# Nanobody recognition of a DUF2087 domain-containing protein

Target, a DUF2087 domain-containing protein from Bacillota: MKEILKNFLDGNGVLTAFPAKRKMKLYALCYLAEKIGKDRVYSEAEINSLLCEWHSFGDPATLRRELYTHCFINRSPDGSKYRREQELPSVEELEKNYC

Starting nanobody: EVQLVESGGGVVQPGGSLRLSCAASGFSLDVKSMYWYRQAAGIERELIASIRPPDDTDYVDSVKGRFTISRDNSENTMYLQMNSLRAEDTGLYYCARLKNPVYRHPEDLAEEYGYWGQGTLVTVSS

Folding the sequences together gives this model.
Amino acid sequence: MKEILKNFLDGNGVLTAFPAKRKMKLYALCYLAEKIGKDRVYSEAEINSLLCEWHSFGDPATLRRELYTHCFINRSPDGSKYRREQELPSVEELEKNYC
Amino acid sequence: EVQLVESGGGVVQPGGSLRLSCAASGFSLDVKSMYWYRQAAGIERELIASIRPPDDTDYVDSVKGRFTISRDNSENTMYLQMNSLRAEDTGLYYCARLKNPVYRHPEDLAEEYGYWGQGTLVTVSS
């Protein structure tokens, strides 16, 4: 992931821009999903806080919504609880299924 | 209110071990990047270890292989396991967190941009 995203990450692995192109966007979302604990239930505020440790453009809400839309995280019906999917797609799976 | 409290410092012989603790309140440790610093007499505070969500750890070369940062999310506590201690490891050890991650300068973190504990003293002497 870091090699593929090198033009979108700073030296500390922080995402500096959200890629506009679909393929790179999906790689960025998968990278961020890897930072989310898979056996932990998060509030919306907690997911936003974690995303702010890994991106620098001040828009955790967009990233959280994109993670949910692309099925990297799921959400309880009332929106109070977020969980990461147990298995994340590989680069090859992303290329087959989304590109 | 955000508070950080260090403990576990003491006097130890060279080659010995200590485990420092950093108890956090007012936030969940596992959704924030956390840092250990040390300060020897007459020297500026030095960043020595970091842990970023979920468990992404990094160390300065002088402690790599000897120190291990970890946390226990159920106790909201971060640890620094220090093995193979040397005289140059003597100093006051602080845990810290950035007030705002947009200030991404942990190597040169000014006091006003972080939440800091009070420090715990480690003395390595024969």

Numbering is sequential along each chain and follows no antibody scheme. All structures and effects on binding are computed predictions, presumably reasonable but never measured.

The site centred on a helical stretch of the target carrying Glu46, Ser49, Leu50, Glu53 and Trp54. The binder's CDR1 loop set Val31 against this surface, flanked by polar contacts from Ser28, Asp30, Lys32 and Ser33. In CDR2, Arg52, Pro53 and Asp56 gathered around target Trp54, while Pro54 met target Lys35.

Each trial was compared with the reference, the best design up to that point, beginning with the starting nanobody.

## Trial 1: L98R and H105N

Neither Leu98 nor His105, both in the binder's CDR3, had a stable target contact. Following these swaps, predicted affinity increased, and the variant became the reference. Arg98 formed a salt bridge with target Glu53, while Asn105 remained unengaged. Charge pairing was a plausible cause, although the swaps were not tested separately.

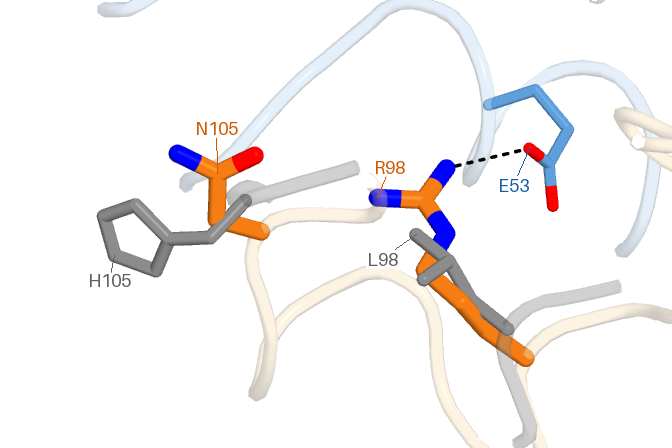
L98R and H105N with target Glu53, showing old side chains in gray, new ones in orange and target residues in blue. Each close-up shows one of several predicted models, with close polar atoms joined by dashes; the text follows the consensus of the predictions, so the two can differ.

## Trial 2: K32Y and P53G

Binder Lys32 hydrogen-bonded to target Ser49. Pro53 rested against target Leu50 and Glu53, its backbone bonding to Trp54. After the swaps, predicted affinity was lower, and the reference stood. Tyr32 kept the Ser49 bond, but Gly53 only grazed Trp54, and binder Val31 lost part of its hold. Trading a rigid ring for flexible glycine may have loosened the fit.

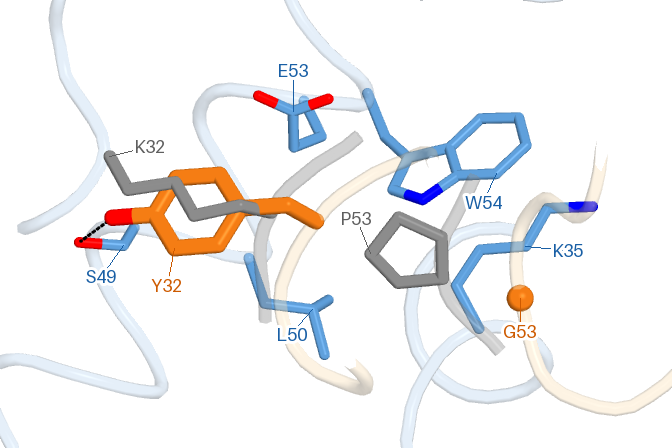
P53G and K32Y with target Lys35, Ser49, Leu50, Glu53 and Trp54.

## Trial 3: S33K, R52S and P101R

Binder Ser33 hydrogen-bonded to target Glu53, Arg52 spanned target Asn12 and Trp54, and Pro101 in CDR3 lay against target Cys52 and Glu53. The set was a downgrade to predicted binding and was dropped. The binder shifted: Lys33 scarcely reached Glu53, Ser52 kept only Trp54, and Arg101 found no lasting partner. Adding positive charge near a glutamate apparently could not make up for lost fit.

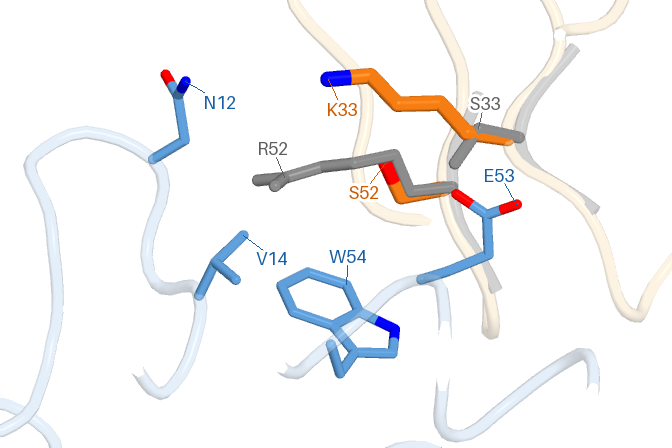
R52S and S33K with target Asn12, Val14, Glu53 and Trp54.

## Trial 4: K32T, P53G and P54L

Binder Lys32 bonded to target Ser49, while the adjacent CDR2 prolines covered target Leu50, Glu53, Trp54 and Lys35. In this binder, the swaps greatly reduced predicted binding and were discarded. The nanobody docked differently, with Leu54 on a target patch around Arg75 and Tyr82. Removing both prolines probably erased the loop shape that matched the original site.

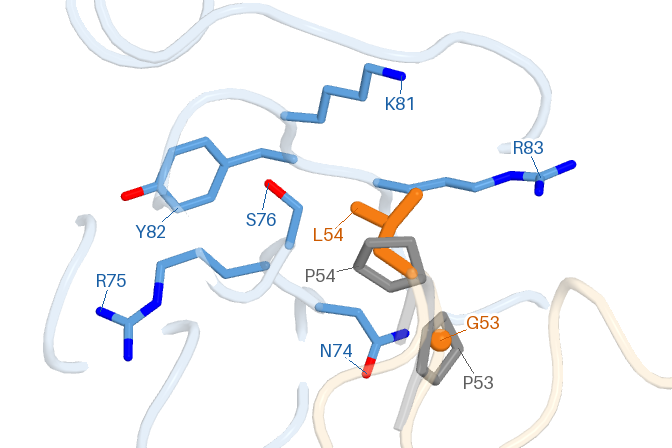
P54L and P53G with target Asn74, Arg75 and Tyr82, the old binder laid onto the new pose.

## Trial 5: D58H

Asp58, in the binder's CDR2, had no persistent partner on the target. Following the swap, predicted affinity increased over the reference, and His58 was carried forward. The histidine removed a negative charge but made no stable contact either, so the contacts did not explain the gain.

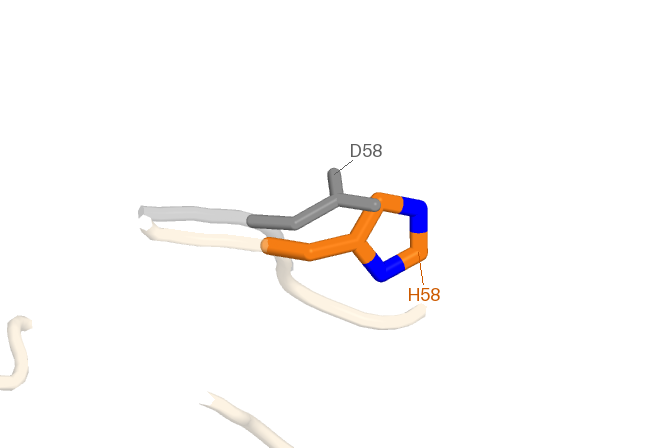
D58H, with no target residue close enough to be drawn.

## Trial 6: S28R and R52N

Binder Ser28 hydrogen-bonded to target Glu46. Arg52 bonded to the backbone of target Asn12 and leaned on Trp54. After the swaps, predicted affinity was far lower, and neither was kept. The variant could not be placed reliably. Asparagine may have lacked the reach needed at position 52, or arginine may have crowded position 28.

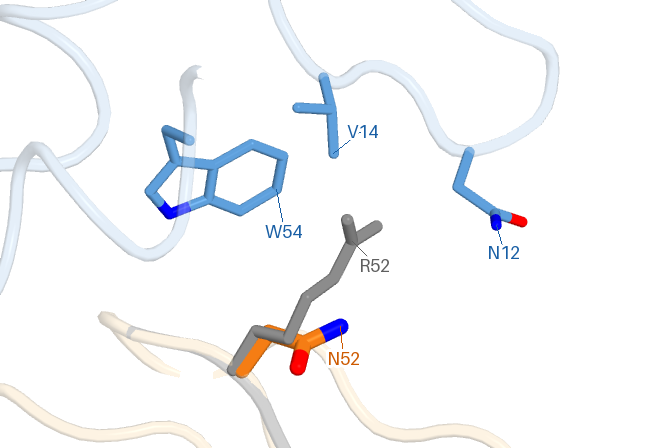
R52N with target Asn12, Val14 and Trp54, the variant laid onto the earlier design's pose.

## Trial 7: D30L and V31I

Binder Asp30 formed a salt bridge with target Arg40, and Val31 nestled among target Tyr42, Glu46, Ser49 and Leu50. The pair was a large downgrade to modelled binding, leaving the reference unchanged. Leu30 merely brushed Arg40, Ile31 retained only Tyr42 and Glu46, and binder Ser28 lost its hydrogen bond. Both the missing charge and isoleucine's extra bulk could have contributed.

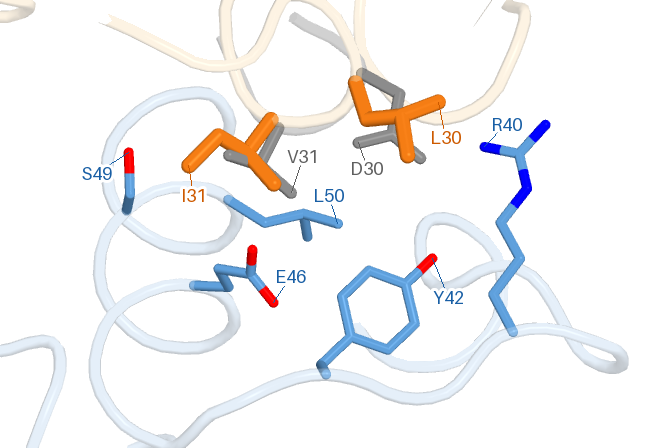
V31I and D30L with target Arg40, Tyr42, Glu46, Ser49 and Leu50.

## Trial 8: P53A, P54D and P101V

Binder Pro53 met target Leu50, Glu53 and Trp54; Pro54 met target Lys35; and Pro101 met target Cys52. Replacing them sharply reduced predicted binding, so the prolines stayed. Asp54 gained a salt bridge to Lys35 and contact with Trp54, but Ala53 and Val101 made only glancing contacts, and binder Val31 loosened. Lost packing and rigidity probably outweighed the new charge pair.

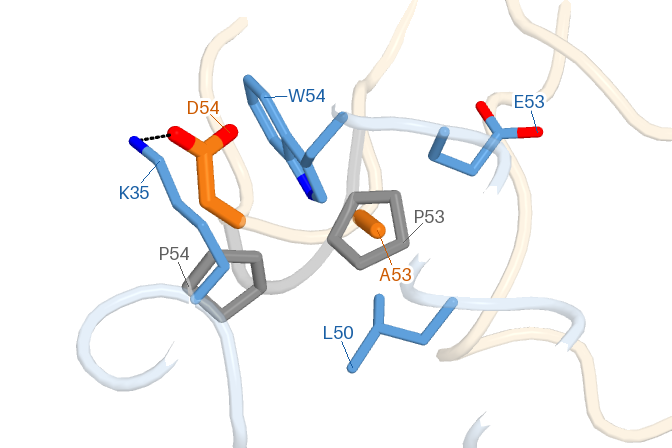
P53A and P54D with target Lys35, Leu50, Glu53 and Trp54.

## Trial 9: P53L

This swap changed only binder Pro53, which sat against target Leu50 and Glu53 with its backbone bonded to Trp54. Predicted affinity decreased steeply relative to the reference, which was retained. No dependable binding geometry emerged. Since leucine is also nonpolar, the position seemed to need proline's compact shape or backbone constraint.

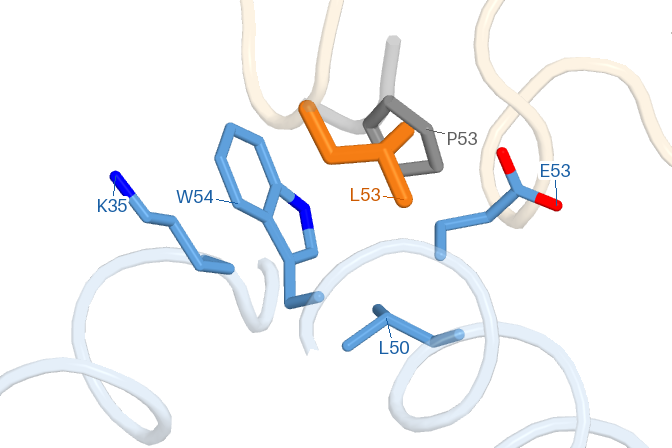
P53L with target Lys35, Leu50, Glu53 and Trp54.

## Trial 10: P54D and P101V

Binder Pro54 and Pro101 touched target Lys35 and Cys52, respectively. After the swaps, predicted affinity was lower, and both were set aside. Asp54 again paired with Lys35, but Val101 disengaged, and binder Val31, Lys32 and Pro53 lost hydrogen bonds. The penalty was milder than in trial 8, suggesting that P53A had added harm of its own there.

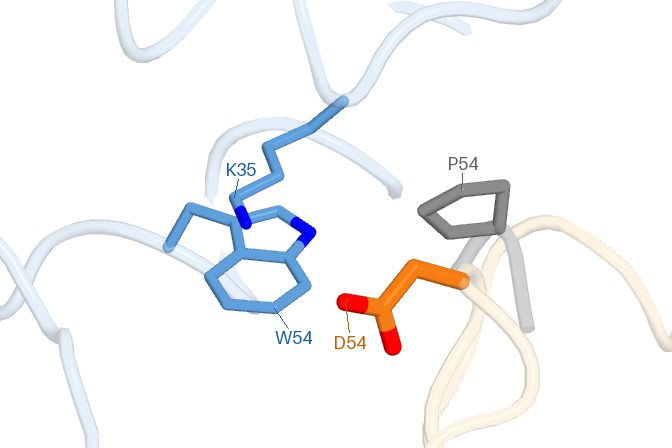
P54D with target Lys35 and Trp54.

## Trial 11: Y113M

Tyr113, in the binder's CDR3, made no sustained target contact. The swap was an upgrade to predicted binding and entered the reference. Met113 was equally unengaged, and the salt bridge from binder Arg98 to target Glu53 disappeared, so the contacts offered no explanation.

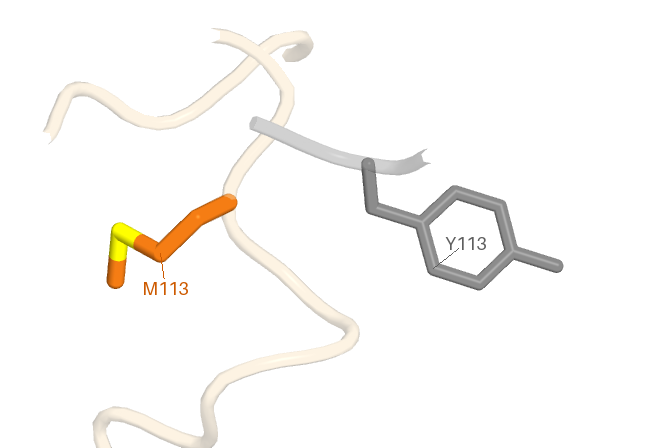
Y113M, the old binder laid onto the new pose, with no target residue close enough to be drawn.

## Trial 12: K32S, H58Y and A110G

Binder Lys32 bonded to target Ser49, whereas His58 and the CDR3 residue Ala110 had no regular partners. Together the swaps boosted predicted binding, giving a new reference. Ser32 only skimmed the target, and Tyr58 and Gly110 stayed unengaged. However, target Glu53 regained its bridge to binder Arg98 and accepted a bond from Arg52 at its backbone. The benefit may have come indirectly, through loop positioning.

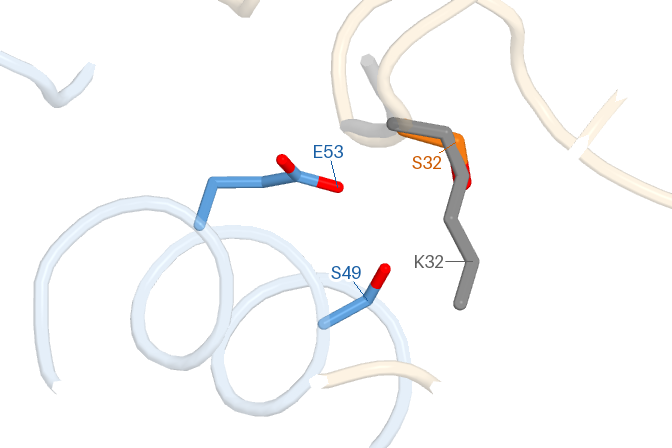
K32S with target Ser49 and Glu53.

## Trial 13: S28I, S33M, R52K and Y103F

Binder Ser28 bonded to target Arg40 and Glu46, and Ser33 and Arg52 converged on target Glu53. Tyr103, in CDR3, covered target Asn12, Val14 and Glu53 and paired backbones with Cys52. Following the swaps, predicted affinity decreased greatly, and the reference stood.

In the shifted complex, Ile28 and Met33 offered packing in place of side-chain hydrogen bonds, while Lys52 and Phe103 lost hold. Stripping hydroxyl and guanidinium groups probably suited this polar surface poorly, though no single swap could be blamed.

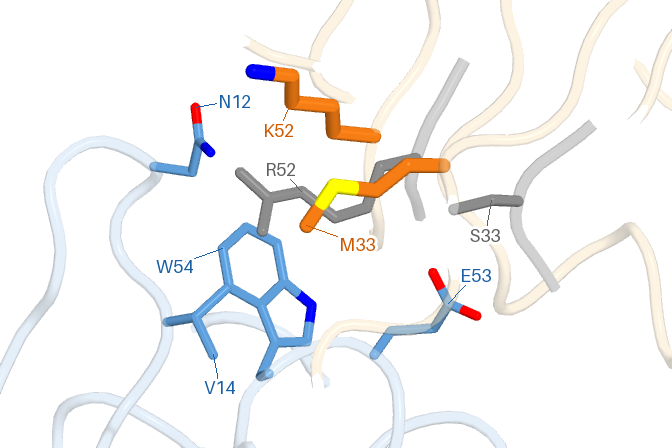
R52K and S33M with target Asn12, Val14, Glu53 and Trp54.

## Trial 14: S28Y, S33R, R98K and N105S

Binder Ser28 engaged target Arg40 and Glu46, Ser33 and Arg98 held target Glu53, and Asn105 by now bonded to target Asn12. After the swaps, expected affinity was much lower, and none was kept. Arg33 bridged to Glu53, but Lys98 let go, and Tyr28 and Ser105 made only marginal contact. Large residues replacing the CDR1 serines may have displaced binder Val31, which lost packing.

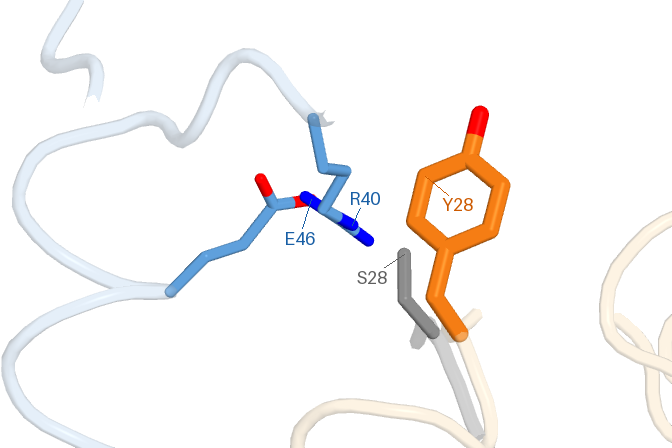
S28Y with target Arg40 and Glu46.

## Trial 15: S32I, P53T, V102S and P106R

Binder Ser32 grazed target Ser49 and Glu53, and Pro53 rested on target Leu50 and Glu53. In CDR3, Val102 touched target Ser56, while Pro106 had no stable partner. The set was a severe downgrade to predicted binding and was dropped.

Thr53 kept Leu50 and the backbone bond to target Trp54 but lost Glu53, and Ser102 only brushed target Cys52. Ile32 and Arg106 added no contacts. Given trial 9, losing Pro53 was a likely contributor.

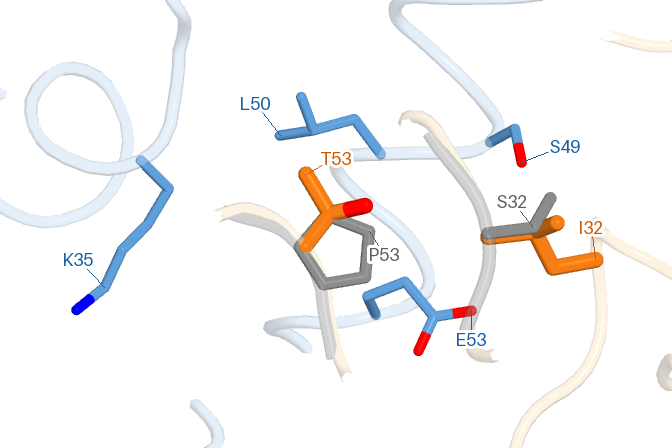
P53T and S32I with target Lys35, Ser49, Leu50 and Glu53.

## Trial 16: R98L and N105H

These swaps reversed trial 1, removing binder Arg98 from target Glu53 and binder Asn105 from target Asn12. In this binder, they strongly reduced predicted binding and were rejected. Leu98 formed no lasting contact, His105 hardly reached Asn12, and binder Arg52 and Tyr103 also lost contacts. Arg98 and Asn105 may therefore have supported the surrounding interface as well.

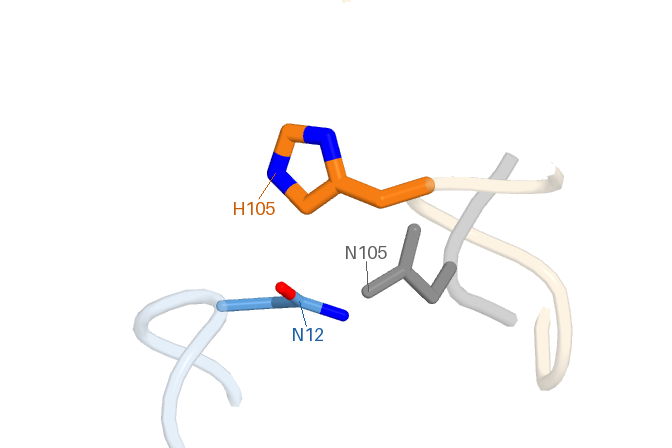
N105H with target Asn12.

## Trial 17: S32K

Binder Ser32 lay in faint contact with target Ser49 and Glu53. Following the return to lysine, predicted affinity was roughly maintained, and the reference kept serine. Lys32 recovered its hydrogen bond to Ser49, which seemed to be worth little overall. The gain in trial 12 thus more likely involved H58Y, A110G or both.

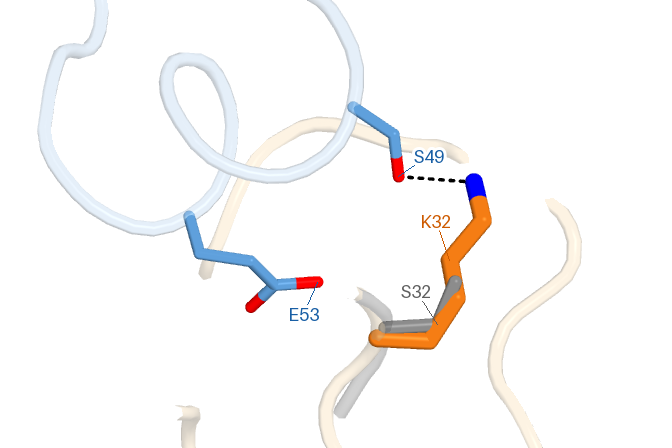
S32K with target Ser49 and Glu53.

## Trial 18: S32K, V102Y, D108P and G110A

Binder Ser32 skimmed target Ser49 and Glu53, and Val102 lay against target Ser56. Asp108 and Gly110 in CDR3 lacked stable contacts. After the swaps, predicted affinity was higher, and all were kept.

Tyr102 spread across target Cys52, His55 and Gly58, Lys32 bonded to target Ser49, and the backbone of binder Arg104 bonded to target Asn12, although Pro101 left target Cys52. The broader aromatic surface was a plausible cause, and Pro108 may have stiffened the loop, but neither was tested alone.

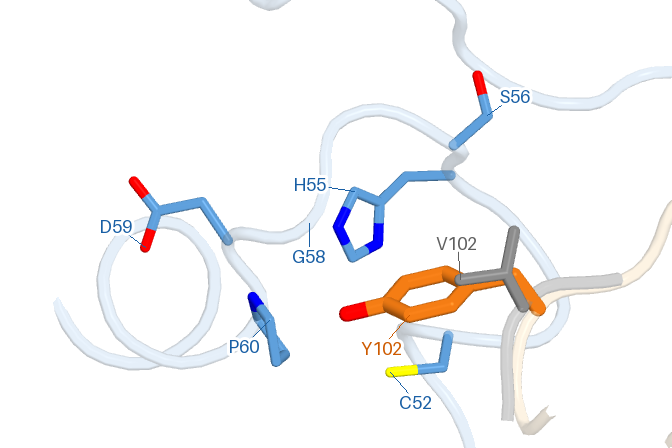
V102Y with target Cys52, His55, Ser56 and Gly58.

## The resulting design

The variant from trial 18 was the best overall, with predicted binding far better than that of the starting nanobody. Its net changes were D58Y, L98R, V102Y, H105N, D108P and Y113M.

Final sequence: EVQLVESGGGVVQPGGSLRLSCAASGFSLDVKSMYWYRQAAGIERELIASIRPPDDTYYVDSVKGRFTISRDNSENTMYLQMNSLRAEDTGLYYCARRKNPYYRNPEPLAEEMGYWGQGTLVTVSS

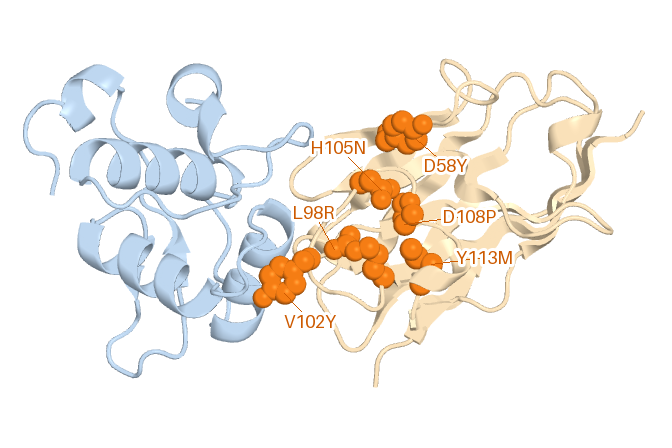
The whole final complex, target pale blue and binder pale orange, with side chains that differ from the start as orange spheres.

## What this target wants from a binder

The predictions favored close packing against the target's helix and polar partners around its Glu53. In the binder's CDR1, that meant small hydroxyl side chains at 28 and 33, an acid at 30 facing target Arg40, and compact valine at 31. Position 32 accepted lysine or serine. In CDR2, Pro53 was the clearest requirement, while the case for Pro54 and the long, hydrogen-bonding Arg52 rested on combined swaps.

In CDR3, the favored designs paired Arg98, facing target Glu53, with Asn105, and the best placed tyrosines at 102 and 103 around target Cys52. Changes at binder positions 58 and 113 improved predicted binding without steady contact.

The predictions disfavored variants that replaced the interface prolines, enlarged Ser28 or Ser33, shortened Arg52, or combined a nonpolar residue at 30 with a bulkier one at 31. A new salt bridge did not rescue designs that gave up the surrounding fit.